The starting design was a 90-residue minibinder, modelled with its first two helices and their connecting loop lying against the bacterial large ribosomal subunit protein uL29. All the structures and binding outcomes here came from computation rather than measurement.

The target's sequence: MSINDLRELSIMELENKILDLKKELMDSRFALATSQIEDTSVFKKIKKEIAQANTILNQKINDMNAEDNNE

The starting binder's sequence: PSEKEEVAKVYEKAQRALDADGIEFSEEDEEMFMDSHVEDFKKNGASPDVLAELEAFLAAVKDAMKKTDFKSSGERAAFVEGQLKAWAAQ

Predicted structure:
């Protein structure tokens, strides 16, 4: 999912996406621990997506506060 | 090595890797991870008796976490690891 796609999500949808990504990270770590996977490249991707989603979430919260000032 | 010891080793290994990822996990995230671990062990063929013991153990750990004020997610993780090791030794 691109950063532009994340910007289209609501605050609630972003929070849910972050929870899903955290679960995906945990499941991938479990799969590595049980030798179901050997390729670790997926972890960097998931961690990047979590960081991007948190950035956009914080931006949306900040934008909401700025709108209150303009209204 | 018992099935409980094997389950505890896998659980501990996965949790250590998550701690090393450097992402902060809330108590709610940890509870979700506990539920997901039970599901993952079931999919990997853990016996029903061990799954029932694990579920009861994790329910007790969740209750203990609500009663404890941890200074960090790392302290909470160390608490869970200690409880898991004690459980596996039974």
């Amino acid at each position: 999912m691109s950063i532009n796609d994340l910007r289209e999500l609501s605050i609630m949808e972003l929070e849910n996406k972050i929870l899903d990504l955290k679960k995906e990270l945990m499941d991938s770590r479990f799969a590595l621990a049980t030798s179901q996977i050997e390729d670790t490249s997926v972890f960097k991707k998931i961690k990047k997506e979590i960081a991007q989603a948190n950035t956009i979430l914080n931006q949306k919260i900040n934008d909401m506060n700025a709108e209150d000032n303009n209204e | 090595p018992s099935e409980k010891e094997e389950v505890a080793k896998v659980y501990e290994k996965a949790q250590r890797a998550l701690d090393a990822d450097g992402i902060e996990f809330s108590e709610e995230d940890e509870e979700m991870f506990m539920d997901s671990h039970v599901e993952d062990f079931k999919k990997n063929g853990a016996s029903p008796d061990v799954l029932a013991e694990l579920e009861a153990f994790l329910a007790a750990v969740k209750d203990a976490m609500k009663k404890t004020d941890f200074k960090s997610s790392g302290e909470r993780a160390a608490f869970v690891e200690g409880q898991l090791k004690a459980w596996a030794a039974q």

Most of the interface followed one target helix. The binder's first helix set V10 against target F30 and T34, and L18 against L25, M26 and R29, while its D21 formed salt bridges with R29 and K47. The second helix ran from target K22 past M26 and F30 to the loop residue Q36. Each candidate carried one swap and was compared with the parent, the best design up to that point.

The first candidate, N44→M in the binder's second helix, was predicted to weaken binding. The asparagine had made a hydrogen bond to target Q36, and with methionine the complex could not be modelled reliably. Methionine has no amide to continue that bond, which may explain the setback.

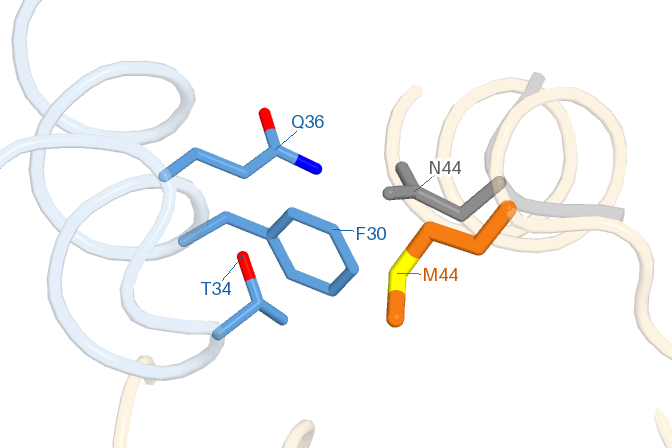
Binder N44→M is shown with target F30, T34 and Q36, with the old side chain in gray, the new one in orange and the target's residues in blue. The close-ups each come from a single predicted structure, whose polar contacts are dashed; only those that persist from model to model count as bonds in the text.

S36→W, earlier in the same helix, was expected to hurt. The small serine had rested against target M26, whereas the tryptophan version found no dependable placement. A bulky indole ring was probably more than this spot could accommodate.

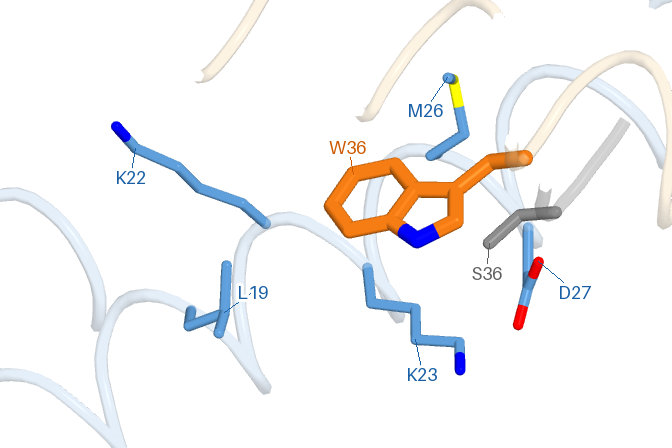
Binder S36→W is shown among target L19, K22, K23, M26 and D27.

Another second-helix swap, F33→D, was computed to be unfavorable. The phenylalanine had lain against target K22 and M26, and without it the binding arrangement became uncertain. Although aspartate can pair with lysine, it presumably could not replace a broad nonpolar ring beside methionine.

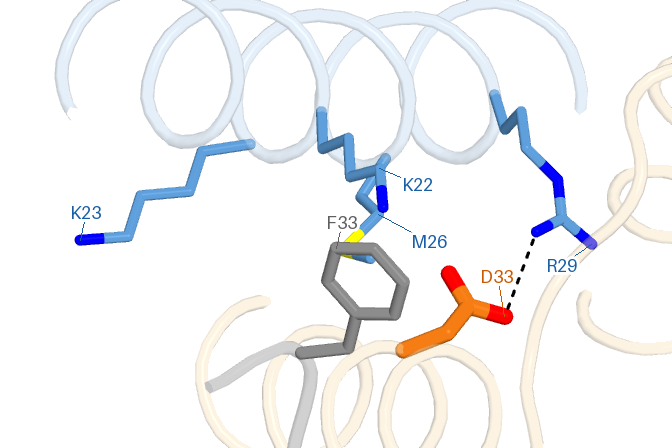
Binder F33→D is shown near target K22, K23, M26 and R29.

F41→Y, also in the second helix, was predicted to strengthen binding greatly, and this candidate became the parent. The phenylalanine had touched target F30, yet the tyrosine kept no consistent contact with the target. Elsewhere, binder A14 gained contact with R29 and F30, and binder F25 moved from K22 to M26, while binder L18 lost M26 and D21 lost L25. The added hydroxyl may have changed how the helices settled, but the contacts did not directly explain the gain.

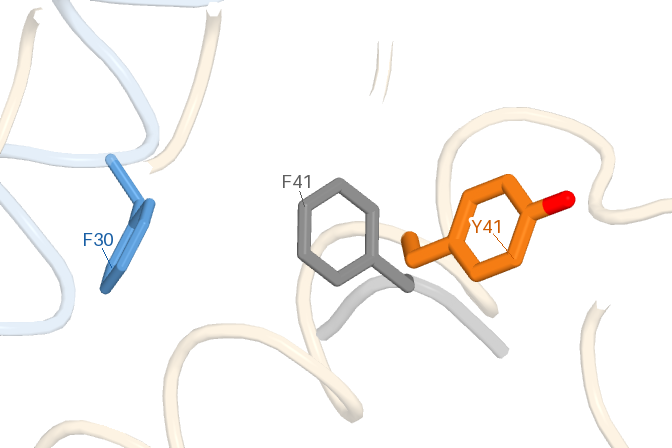
Binder F41→Y is shown beside target F30.

In the first helix, A14→Q was expected to hurt badly. The alanine had been tucked against target R29 and F30, and glutamine left no trustworthy model of the complex. A methyl group lets two helices come very close, so the longer side chain likely held them apart.

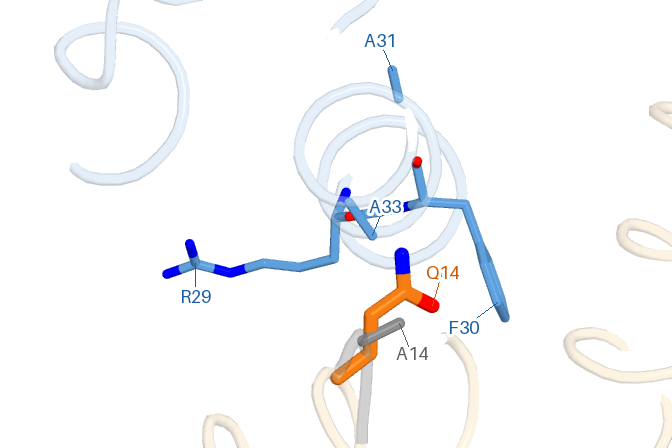
Binder A14→Q, laid onto the parent's pose, is shown with target R29, F30, A31 and A33.

One helical turn along, L18→D was computed to be strongly unfavorable. Leucine had contacted target L25 and R29, but the aspartate version could not be placed with any certainty. The nearby arginine might seem to invite an acid, yet this swap removed nonpolar surface and put a charge beside the target's leucine, probably at a high cost in lost hydration.

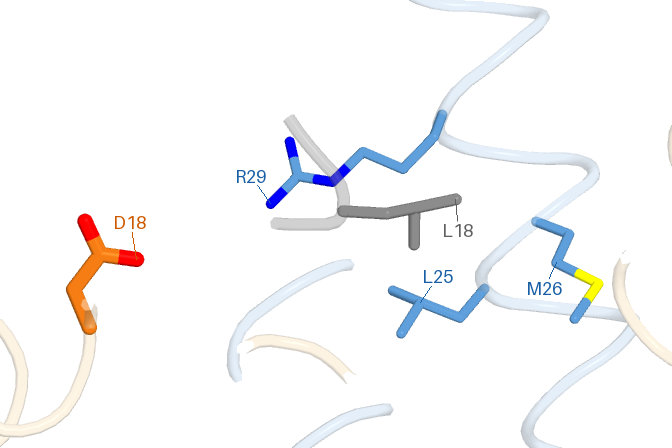
Binder L18→D, superimposed on the parent's pose, is shown with target L25, M26 and R29.

The neighboring swap A17→G was expected to help, and it was carried forward alongside Y41. Alanine had leaned on target R29, which glycine only grazed, and binder D21 regained its contact with target L25. Glycine usually costs a helix some stability, but here removing the methyl group may have given the arginine room and eased the fit.

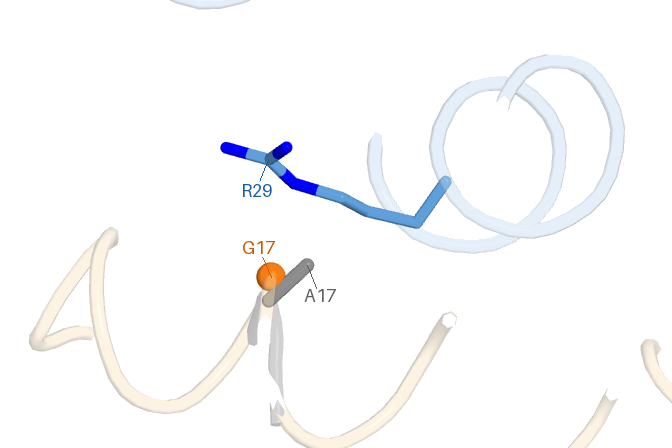
Binder A17→G is shown next to target R29.

Back at position 14, A14→E was predicted to weaken binding sharply. Alanine's close fit against target R29 and F30 gave way to an uncertain binding arrangement. Glutamate could in principle pair with the arginine, but it fared as the similarly sized glutamine had, suggesting that space mattered more than charge.

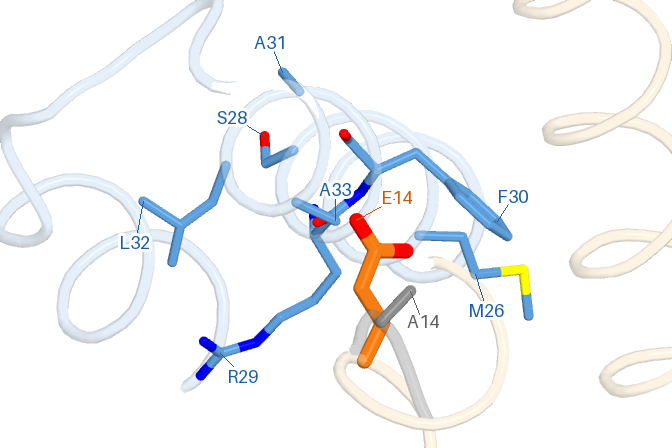
Binder A14→E, laid onto the parent's pose, is shown with target M26, S28, R29, F30, A31, L32 and A33.

H37→V in the second helix was computed to be highly unfavorable. The histidine, which had begun beside target M26, lay against F30 in this parent, and valine touched F30 too. The contacts therefore did not account for the loss. A flat ring may have suited the phenylalanine better, or valine may have sat poorly in the helix.

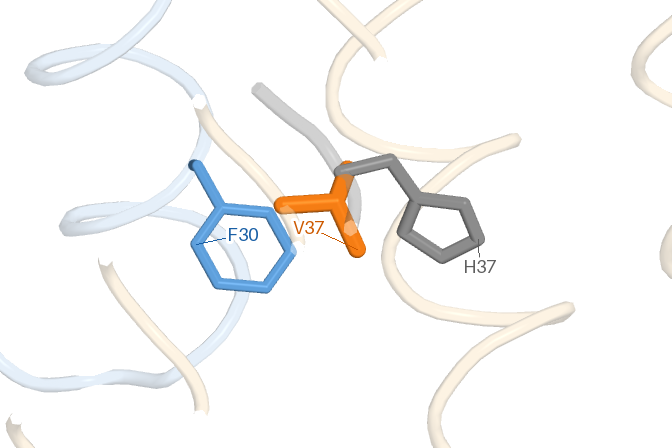
Binder H37→V is shown against target F30.

D29→E, near the start of the second helix, was predicted to leave binding about the same. Both acids lay against target K22 and formed a salt bridge with it. The longer glutamate also reached target L19, while binder I23 picked up L25 and binder F25 picked up K22. Those additions brought no clear advantage, so the parent was kept.

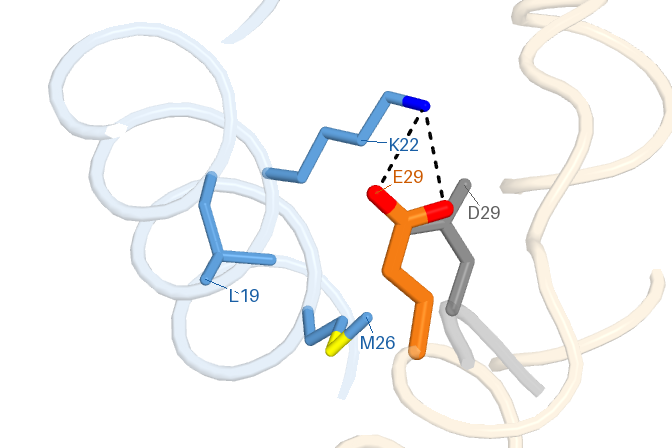
Binder D29→E is shown with target L19, K22 and M26.

In the third helix, D49→E was computed to be neutral. Neither acid had any lasting contact with the target. Preserving the charge at a site away from the interface presumably left little to change.

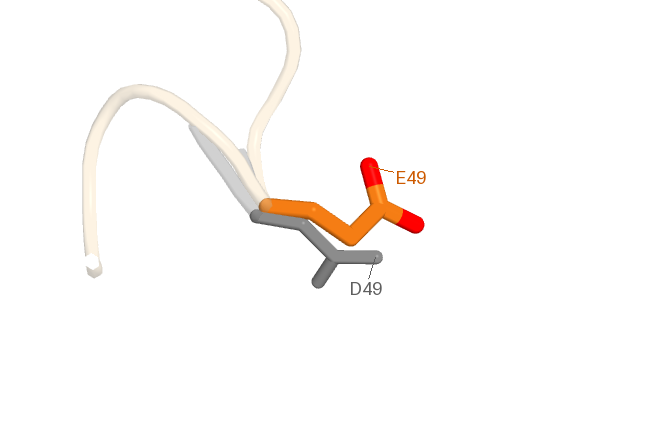
Binder D49→E is shown with no target residue close enough to be drawn.

F25→V, in the loop joining the first two helices, was expected to hurt considerably. Phenylalanine had reached target M26, and the shorter valine lost its hold on the target. Binder Y11, A14 and L18 came into contact with M26, but binder M32 lost that residue, F33 lost F30 and D21 lost L25. The ring seemed to have filled a space that kept the surrounding side chains in position.

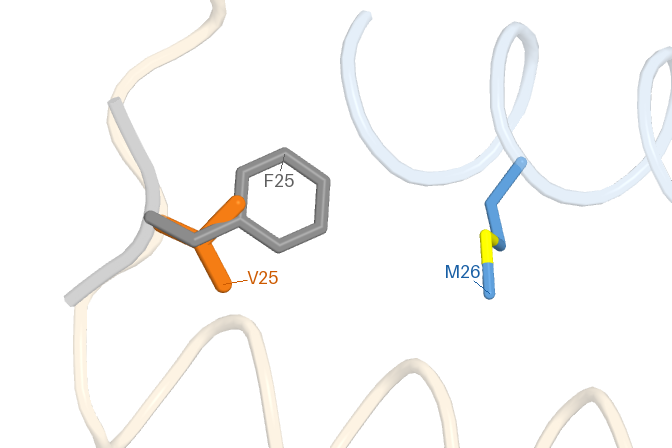
Binder F25→V is shown near target M26.

Returning to the first helix, L18→I was predicted to strengthen binding, and it joined Y41 and G17 in the parent. Isoleucine touched target L25 and R29 just as leucine had, and across the interface binder S36 gained a hydrogen bond to the backbone of target D27. Taken with the aspartate result, this suggested a nonpolar site where a change in branching could refine the fit, though the local contacts did not show how.

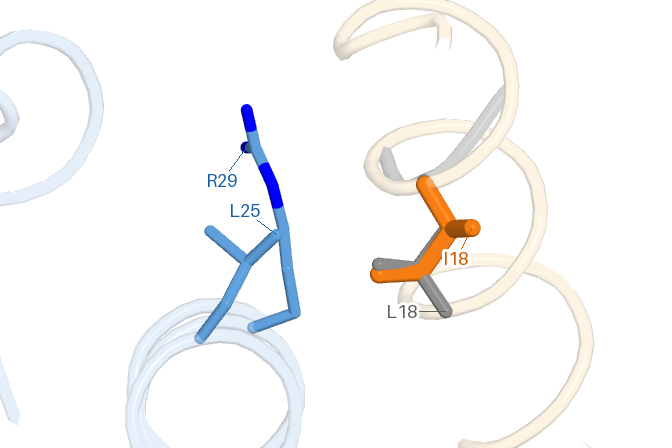
Binder L18→I is shown with target L25 and R29.

A14→Y was computed to be very unfavorable. Where alanine had nestled against target R29 and F30, tyrosine yielded no credible arrangement of the two proteins. An aromatic ring can stack with either of those residues, but it needs room. With an amide, an acid and an aromatic all scoring so poorly as replacements, size was the likeliest common cause.

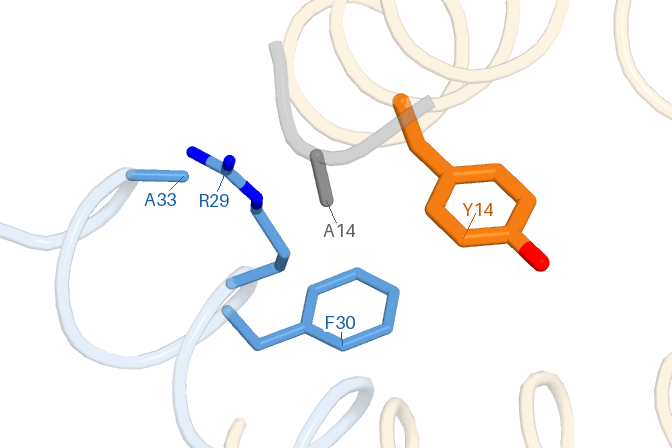
Binder A14→Y, superimposed on the parent's pose, is shown with target R29, F30 and A33.

Tried again on the new parent, D29→E was expected neither to help nor to hurt appreciably. Glutamate once more kept the salt bridge to target K22 and extended to L19. Binder I23 gained contact with L25, and the backbone of binder E24 formed a hydrogen bond to K22, but binder S36 lost its bond to the backbone of D27. These changes may have offset one another, and aspartate stayed.

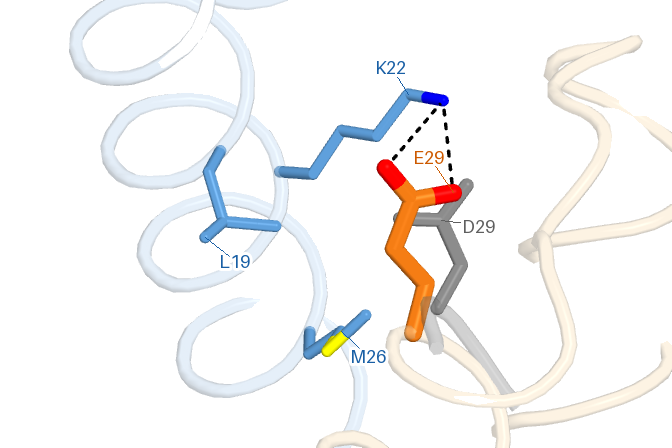
Binder D29→E is shown in the I18 design with target L19, K22 and M26.

N44→M was also revisited, and this time it was predicted to weaken binding severely. The asparagine had touched target T34 and hydrogen-bonded to Q36, while methionine lay against F30 and T34 without that bond. Binder D40 lost its hydrogen bond to T34 as well, and S36 lost its bond to the backbone of D27. New contacts from binder I18 to M26, and from I23 and the E24 backbone to K22, apparently did not compensate. Both attempts pointed to a preference for a polar side chain here.

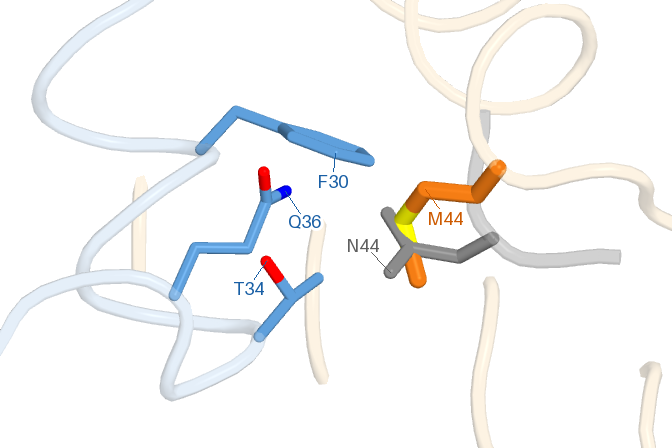
Binder N44→M is shown in the I18 design with target F30, T34 and Q36.

Q83→E, in the fourth helix, made essentially no difference to predicted binding. Neither glutamine nor glutamate engaged the target, so the added charge was probably too remote to matter, and the swap was not kept.

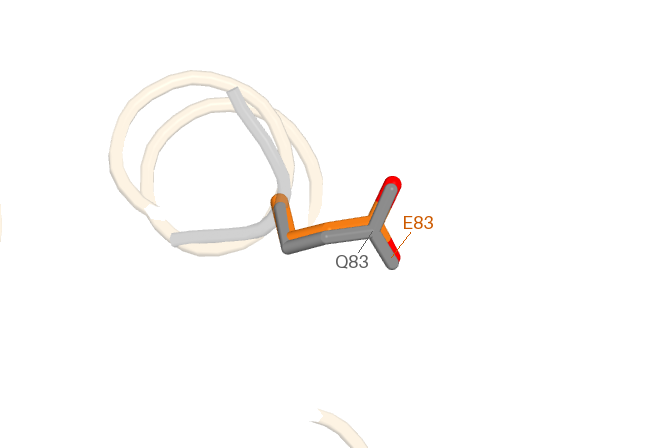
Binder Q83→E is shown with no target residue near enough to appear.

The best design overall therefore carried F41→Y, A17→G and L18→I. It was predicted to bind far more strongly than the starting design, and its interface was modelled with confidence.

Its sequence: PSEKEEVAKVYEKAQRGIDADGIEFSEEDEEMFMDSHVEDYKKNGASPDVLAELEAFLAAVKDAMKKTDFKSSGERAAFVEGQLKAWAAQ

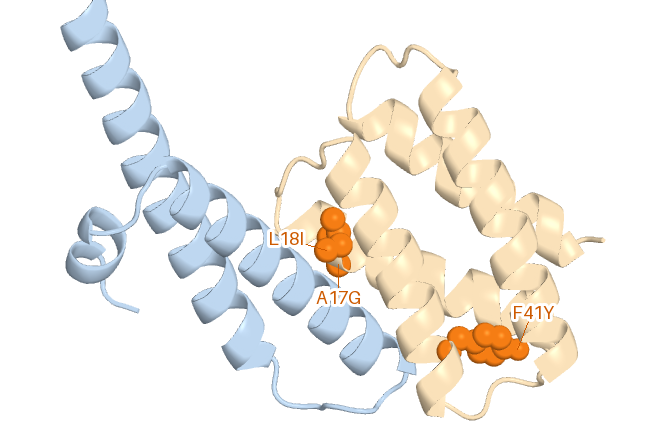
The whole final complex is shown with the target in pale blue, the binder in pale orange and the side chains that differ from the start as orange spheres.

What the predictions favored against uL29 was, above all, close and largely nonpolar coverage of the helix bearing L25, M26, R29 and F30. In the best design, binder F25, M32 and F33 gathered around M26, while V10, Y11, F33 and H37 were among those surrounding F30. The rings at binder positions 25, 33 and 37 were each preferred to the smaller replacement tried. Facing R29, the favored pattern was alanine at 14, glycine at 17 and a nonpolar residue at 18, with isoleucine ahead of leucine. Tyrosine at 41 gave the largest predicted gain, apparently by an indirect route.

Polar side chains completed the modelled interface. Binder D21 paired with target R29 and K47, and E39 with K23, though neither was varied, and either acid at 29 served for K22. A small serine at 36 offered hydrogen bonds to target D27, and asparagine at 44 supplied one to Q36. The predictions argued against bulk at 14 or 36, against aspartate in place of the nonpolar residues at 18 or 33, and against giving up the amide at 44 for methionine, while the conservative swaps away from the interface offered no computed benefit.